# Redesigning a minibinder for a Cytobacillus transcriptional regulator

The target was a transcriptional regulator from Cytobacillus, or possibly one domain of it. Its binding site ran along a helical stretch rich in aromatic and aliphatic side chains and took in a patch near the N-terminus.

Target sequence: MTAIKHDVFQAIADPTRRHVLQLLSKEELSIAAISAYFPISRTAVVKHLHILSDANLVKSHRKGRENIYHINPEPLTEVSQWLHYYEQFWNNKLTKLKFIVENDKEE

Starting minibinder, 88 residues: SRARRRRLAEEFFRELDREVMGMIERAARNPEKYSKSFLLKMIKIAFEKLEEAKRIMIENGISEEEAEEILEGFIRNLRRAAEAIRRQ

The binder's first two helices lay against target residues W82, Y86, F89, W90, L94, L97 and V101, while the loop between them met target F9 and Q10. Each round was compared with the parent, the best design up to that point. All structures and binding outcomes here were predicted by computation, and none was measured.

## Round 1: S37E

Binder S37, in helix 2, rested against target A13. With S37E, the binder was predicted to perform like the parent, which was retained. The glutamate only grazed A13, and its charge apparently found no steady partner.

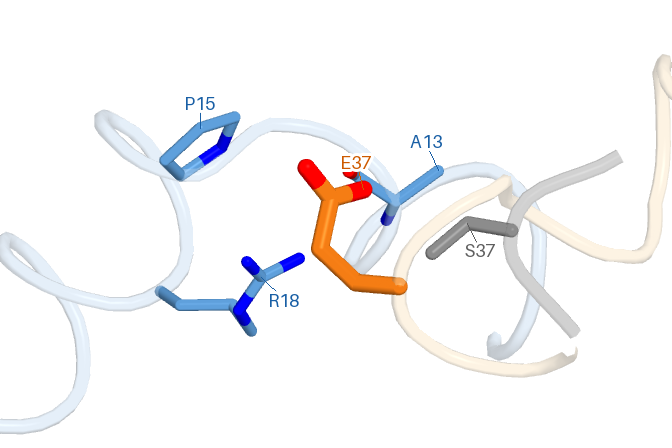
S37E near target A13, P15 and R18, with the old side chain gray, the new one orange and target residues blue. Here and below, any dashes link polar atoms that lie close in one sampled model; the discussion ignores those that don't recur across predictions.

## Round 2: F38Q

Binder F38, in helix 2, lay against target F9 and W82. F38Q had a neutral influence on modelled binding and was not kept. Glutamine touched both rings, while binder S35 gained a hydrogen bond to target D7 and binder K41 reached F9. These additions may have offset the smaller nonpolar surface.

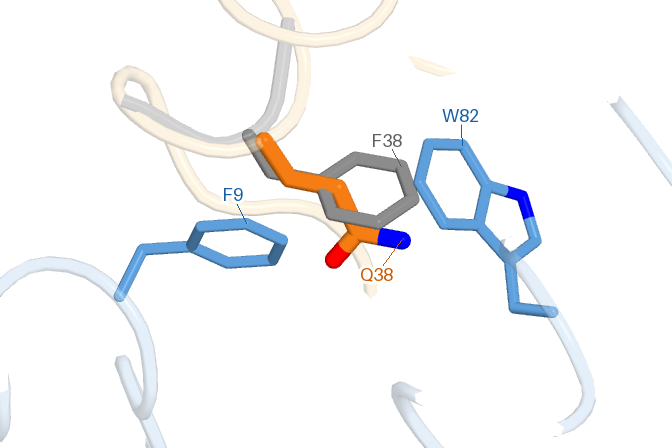
F38Q beside target F9 and W82, with the old binder laid onto the new pose.

## Round 3: S35E, A53V and F74R

In the binder, loop residue S35 touched target Q10, A53 in helix 2 grazed L94 and L97, and F74 in helix 3 met W90. Taking on S35E, A53V and F74R resulted in a predicted loss of binding, so the parent stayed.

E35 only brushed target D7, V53 met L97, and R74 had no lasting contact. Binder K49 lost its hydrogen bond to target N91, and binder M57 left L97. No single change could be blamed from this round.

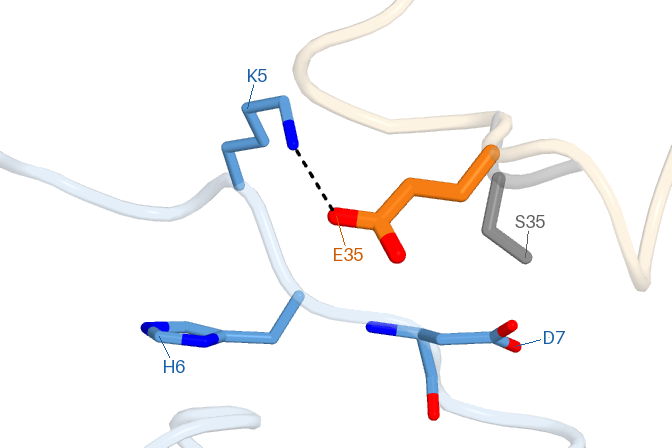
S35E near target K5, H6 and D7, with the old binder superimposed on the new pose.

## Round 4: K33R, E72A and F74N

Binder loop residue K33 touched target F9 and formed a salt bridge with E78. In helix 3, E72 had no steady target partner and F74 met target W90. Introducing K33R, E72A and F74N left predicted binding steady, and the set was dropped.

R33 kept the lysine's partners and added a salt bridge to target D7, while binder S1 gained a backbone hydrogen bond to target D104. Neither A72 nor N74 engaged the target, so gains and losses may have balanced.

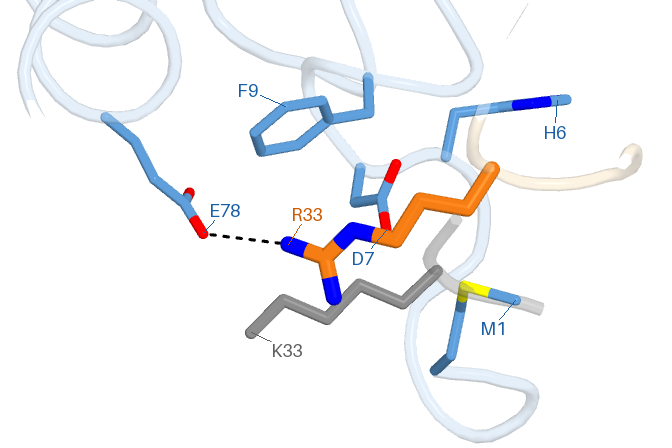
K33R with target D7, F9 and E78 among the surrounding residues.

## Round 5: A53V

Binder A53, which only skimmed target L94 and L97, was now changed alone. The A53V binder matched the parent in the prediction and was set aside. Valine pressed against both leucines, but binder K49 and M57 again lost their respective links to target N91 and L97. The extra bulk seemed to trade one contact for another, and did not by itself explain round 3.

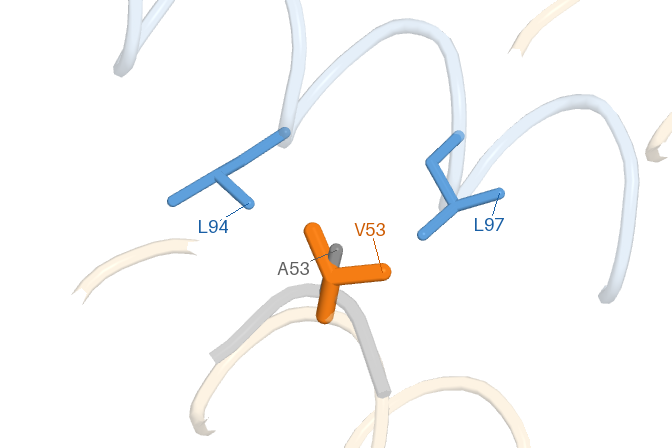
A53V beside target L94 and L97.

## Round 6: V20W, F38M and K49H

Binder V20, in helix 1, touched target F89 and W90, and binder F38 touched F9 and W82. K49, in helix 2, lay on target W90, with a salt bridge to E87 and a hydrogen bond to N91. Together, V20W, F38M and K49H were computed to be neutral for binding and were not adopted.

W20 added target Y86, M38 kept both aromatic partners, and H49 touched W90 and L94 without the polar links. Binder M42 lost its backbone hydrogen bond to Y86. Added packing perhaps compensated for the polar losses.

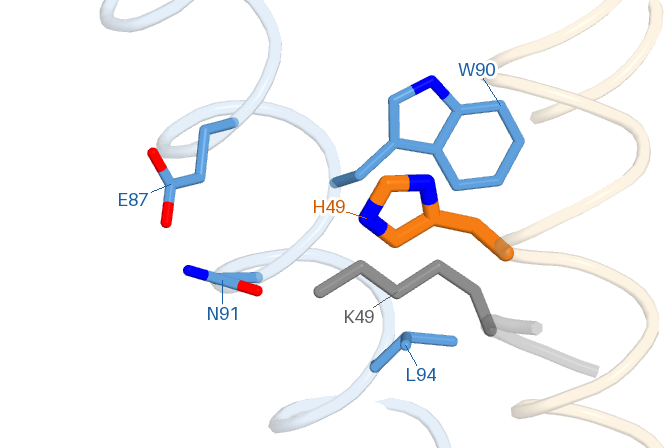
K49H among target E87, W90, N91 and L94.

## Round 7: F13M

Binder F13, in helix 1, leaned on target L97. Taking on F13M made no appreciable difference to expected binding, and the parent stood. Methionine still met L97, and binder R5, L8 and K49 picked up target K105, I100 and L94, respectively. A flexible nonpolar side chain appeared to serve as well as a ring.

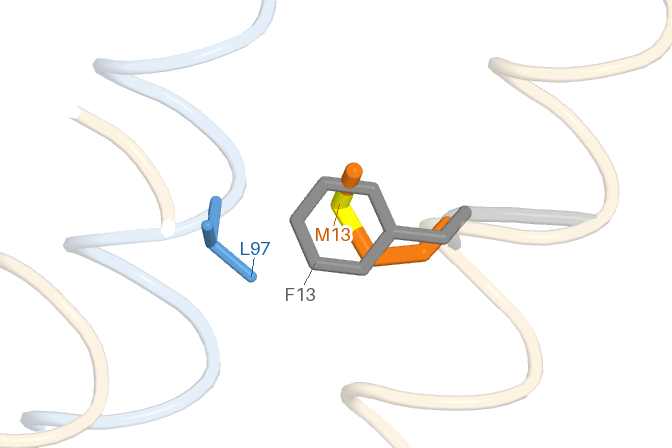
F13M beside target L97.

## Round 8: E52G

Binder E52, in helix 2, rested on target L94. When E52G was introduced, modelled binding held steady, and the change was not kept. Glycine made no lasting target contact, suggesting that the glutamate's packing contributed little.

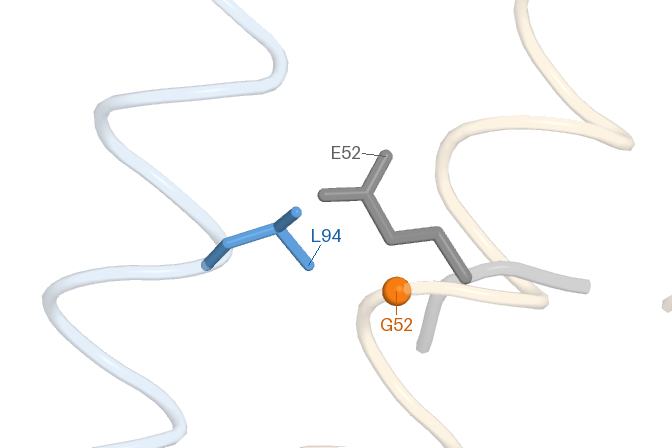
E52G near target L94.

## Round 9: K49V

Binder K49, with its links to target E87, W90 and N91, was next changed alone. The K49V binder was predicted to do about as well as the parent, which remained. Valine touched W90 and L94 but could form neither polar link, and binder L50 and F74 came off W90. The lysine's polar contacts therefore seemed replaceable.

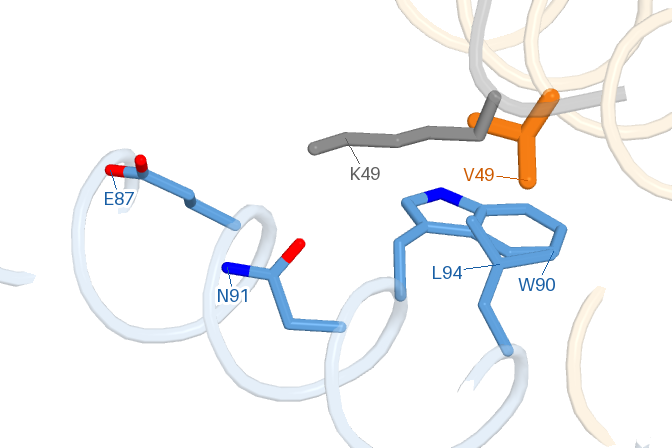
K49V among target E87, W90, N91 and L94.

## Round 10: A27K

Binder A27, in helix 1, had no steady contact with the target. A27K favored binding in the prediction, and this design became the parent. Lysine reached target W82, and binder N60 gained a hydrogen bond to target K105. The long hydrocarbon stem of lysine can lie against an aromatic ring, so reach was a plausible reason for the gain.

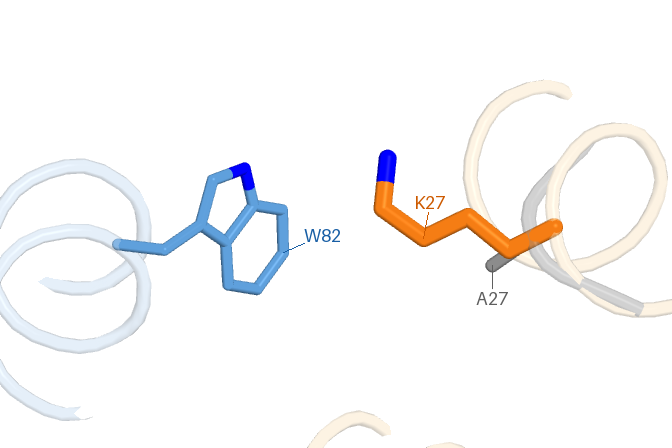
A27K beside target W82, with the old binder laid onto the new pose.

## Round 11: F12W

In the new parent, F12 of helix 1 sat among target K93, K96, L97 and I100. Taking on F12W left computed binding essentially unchanged, so phenylalanine stayed. Tryptophan kept the same neighbors. Binder R5 and N60 gained target K105 and E102, respectively, while binder I56 lost L94 and M57 lost L97, perhaps an even exchange.

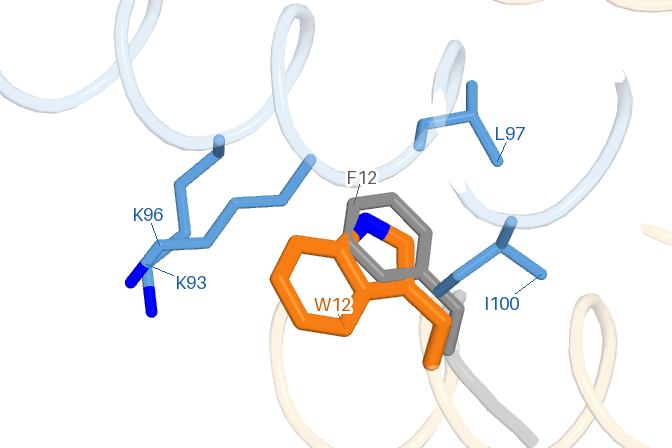
F12W among target K93, K96, L97 and I100.

## Round 12: I56L

Binder I56, in helix 2, nestled against target L94, L97 and K98. Introducing I56L gave looser predicted binding, and it was discarded. Leucine kept L97 and K98 but missed L94.

Farther away, binder K33 and Y34 left target F9, K33 swapped its salt bridge in this parent, with target D7, for one with E78, and binder F38 gained target V79. Isoleucine's branching may have helped seat the whole binder.

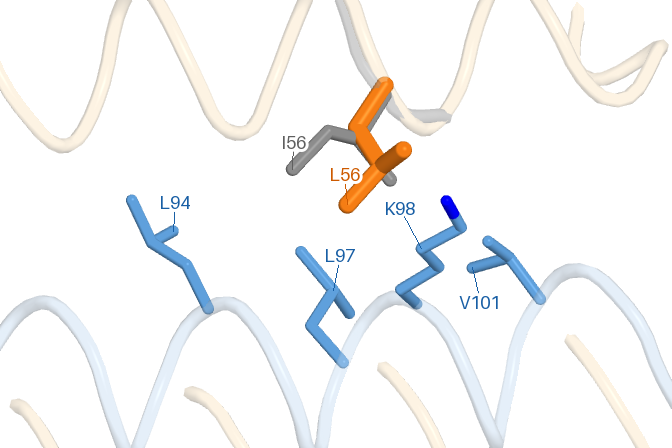
I56L among target L94, L97, K98 and V101, with the old binder superimposed on the new pose.

## Round 13: I56T

The same binder isoleucine, against target L94, L97 and K98, became threonine. The I56T binder underperformed the parent in the model and was dropped. Threonine held only K98. Binder K33 again moved from target D7 to E78 and, with Y34, left F9, although binder S35 bonded to D7. Threonine branches like isoleucine but is smaller and polar, so branching alone seemed insufficient.

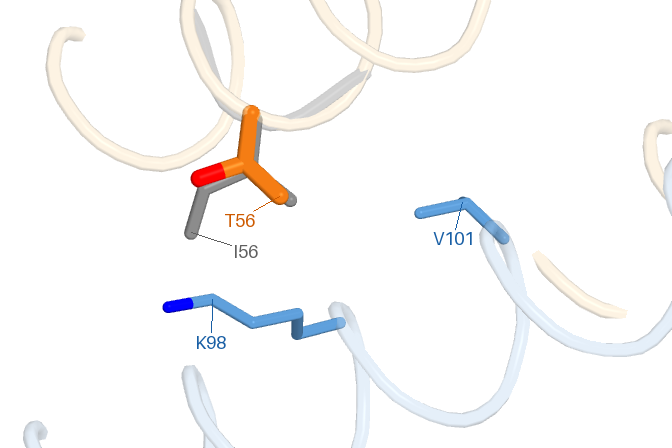
I56T near target K98 and V101, with the old binder laid onto the new pose.

## Round 14: E19D, Y34N and E52K

Binder E19, in helix 1, touched target F89 and paired with K93. Binder Y34, in the loop, met F9, and binder E52 met L94. E19D, Y34N and E52K together were predicted to disfavor binding and were not kept.

D19 retained the salt bridge but lost F89, N34 lost F9, and K52 still touched L94. Binder K33 left target D7 and F9, while binder S35 moved from A13 to D7 and S37 reached F9. Poorer packing on the two phenylalanines was a possible cause, though no change was isolated.

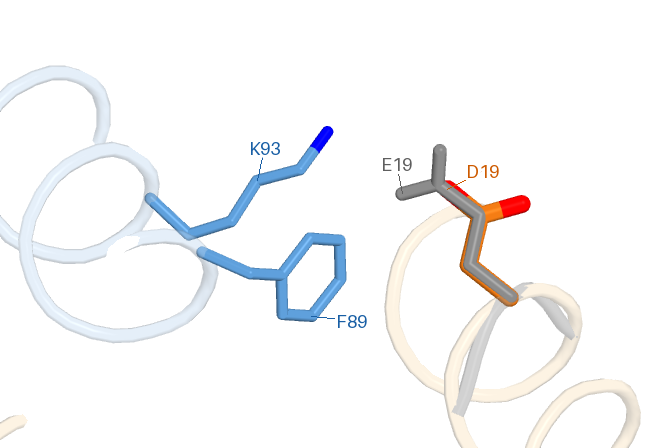
E19D near target F89 and K93, with the old binder superimposed on the new pose.

## Round 15: K33R, S37E and E48R

Binder K33 paired with target D7 and touched F9 and Q10. In helix 2, S37 grazed target R18, and E48 had no steady target partner. Taking on K33R, S37E and E48R brought a predicted improvement in binding, and all three passed into the new parent.

R33 kept the lysine's partners, while E37 and R48 formed salt bridges with target R18 and E87, respectively. Better charge matching probably helped. K33R and S37E had appeared in neutral rounds, but on another parent, so E48R could not be given sole credit.

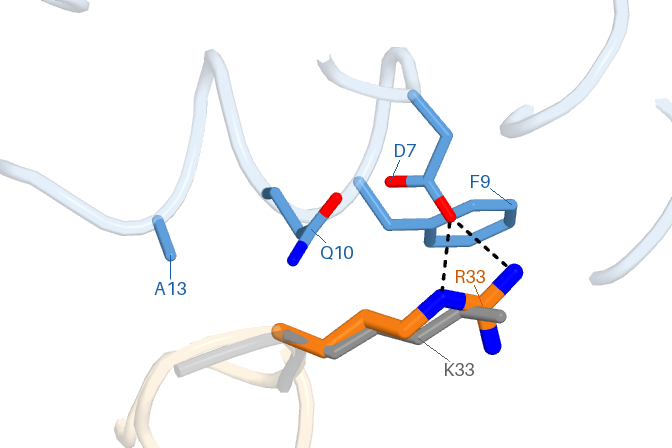
K33R among target D7, F9, Q10 and A13.

## Round 16: R33S

Binder R33 formed a salt bridge with target D7 and lay across F9 and Q10. With R33S introduced, predicted binding was far looser, and arginine stayed. Serine merely brushed target A3, although binder F38 gained target V79. This single change suggested that the position needed length, positive charge or both.

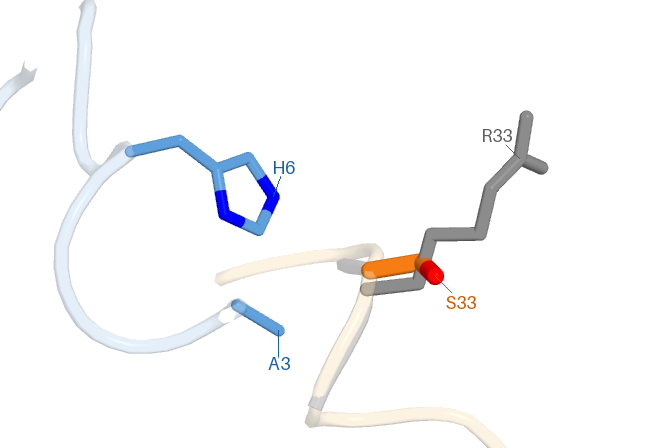
R33S near target A3 and H6, with the old binder laid onto the new pose.

## Round 17: E37D, R48Y and A53I

Binder E37 and R48 paired with target R18 and E87, and binder A53 skimmed L94 and L97. With E37D, R48Y and A53I, the binder was predicted to fall far short of the parent, which was retained.

D37 touched target A13, Y48 had no lasting contact, and I53 met both leucines. Binder R33 gained a salt bridge to target E78 but left F9 and Q10, and binder S35 left A13. The broken bridges to R18 and E87 and the rearranged loop contacts may all have contributed, but the three changes could not be separated.

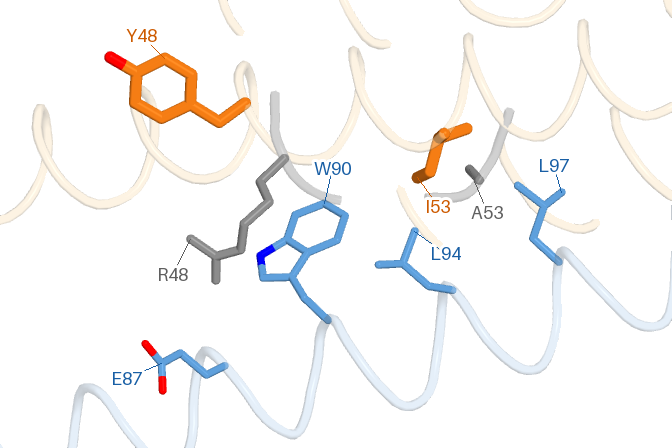
A53I and R48Y with target E87, W90, L94 and L97.

## What the predictions favored

The best design came from round 15 and carried A27K, K33R, S37E and E48R. It was predicted to bind far better than the starting design, with a confidently modelled interface.

Final sequence: SRARRRRLAEEFFRELDREVMGMIERKARNPERYSKEFLLKMIKIAFRKLEEAKRIMIENGISEEEAEEILEGFIRNLRRAAEAIRRQ

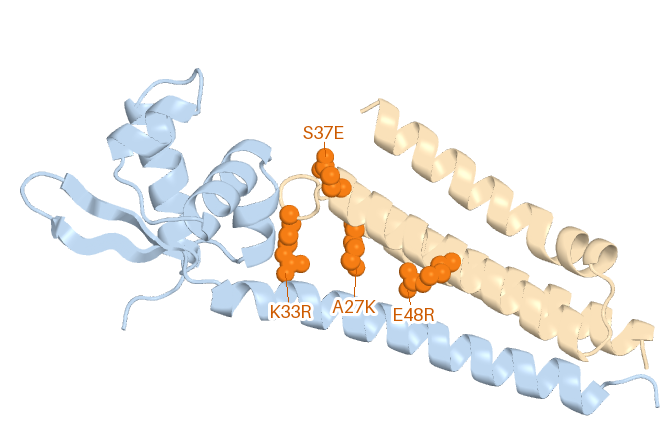
The final complex, with the target pale blue, the binder pale orange and side chains that differ from the start as orange spheres.

The predictions favored a largely nonpolar binder face along the target's stretch from W82 to V101. Binder F12, F13, L16, V20 and M23 supplied it from helix 1, and F38, M42, I45, A46, L50, I56 and M57 from helix 2, though many were never varied. Position 56 preferred isoleucine to leucine or threonine, and position 27 benefited from a lysine long enough to reach target W82. Binder positions 12, 13, 38, 49, 52 and 53 each tolerated a single change without gain, so extra bulk was no sure route to improvement.

Around that face, the predictions favored long, charged binder side chains: arginine at 33 against target D7, F9 and Q10, glutamate at 37 opposite target R18, and arginine at 48 opposite target E87. They argued most strongly against serine at 33 and against the combination that removed the salt bridges at 37 and 48. They also discouraged changes that drew binder residues 33 and 34 away from target F9, a recurring feature of designs expected to bind more weakly.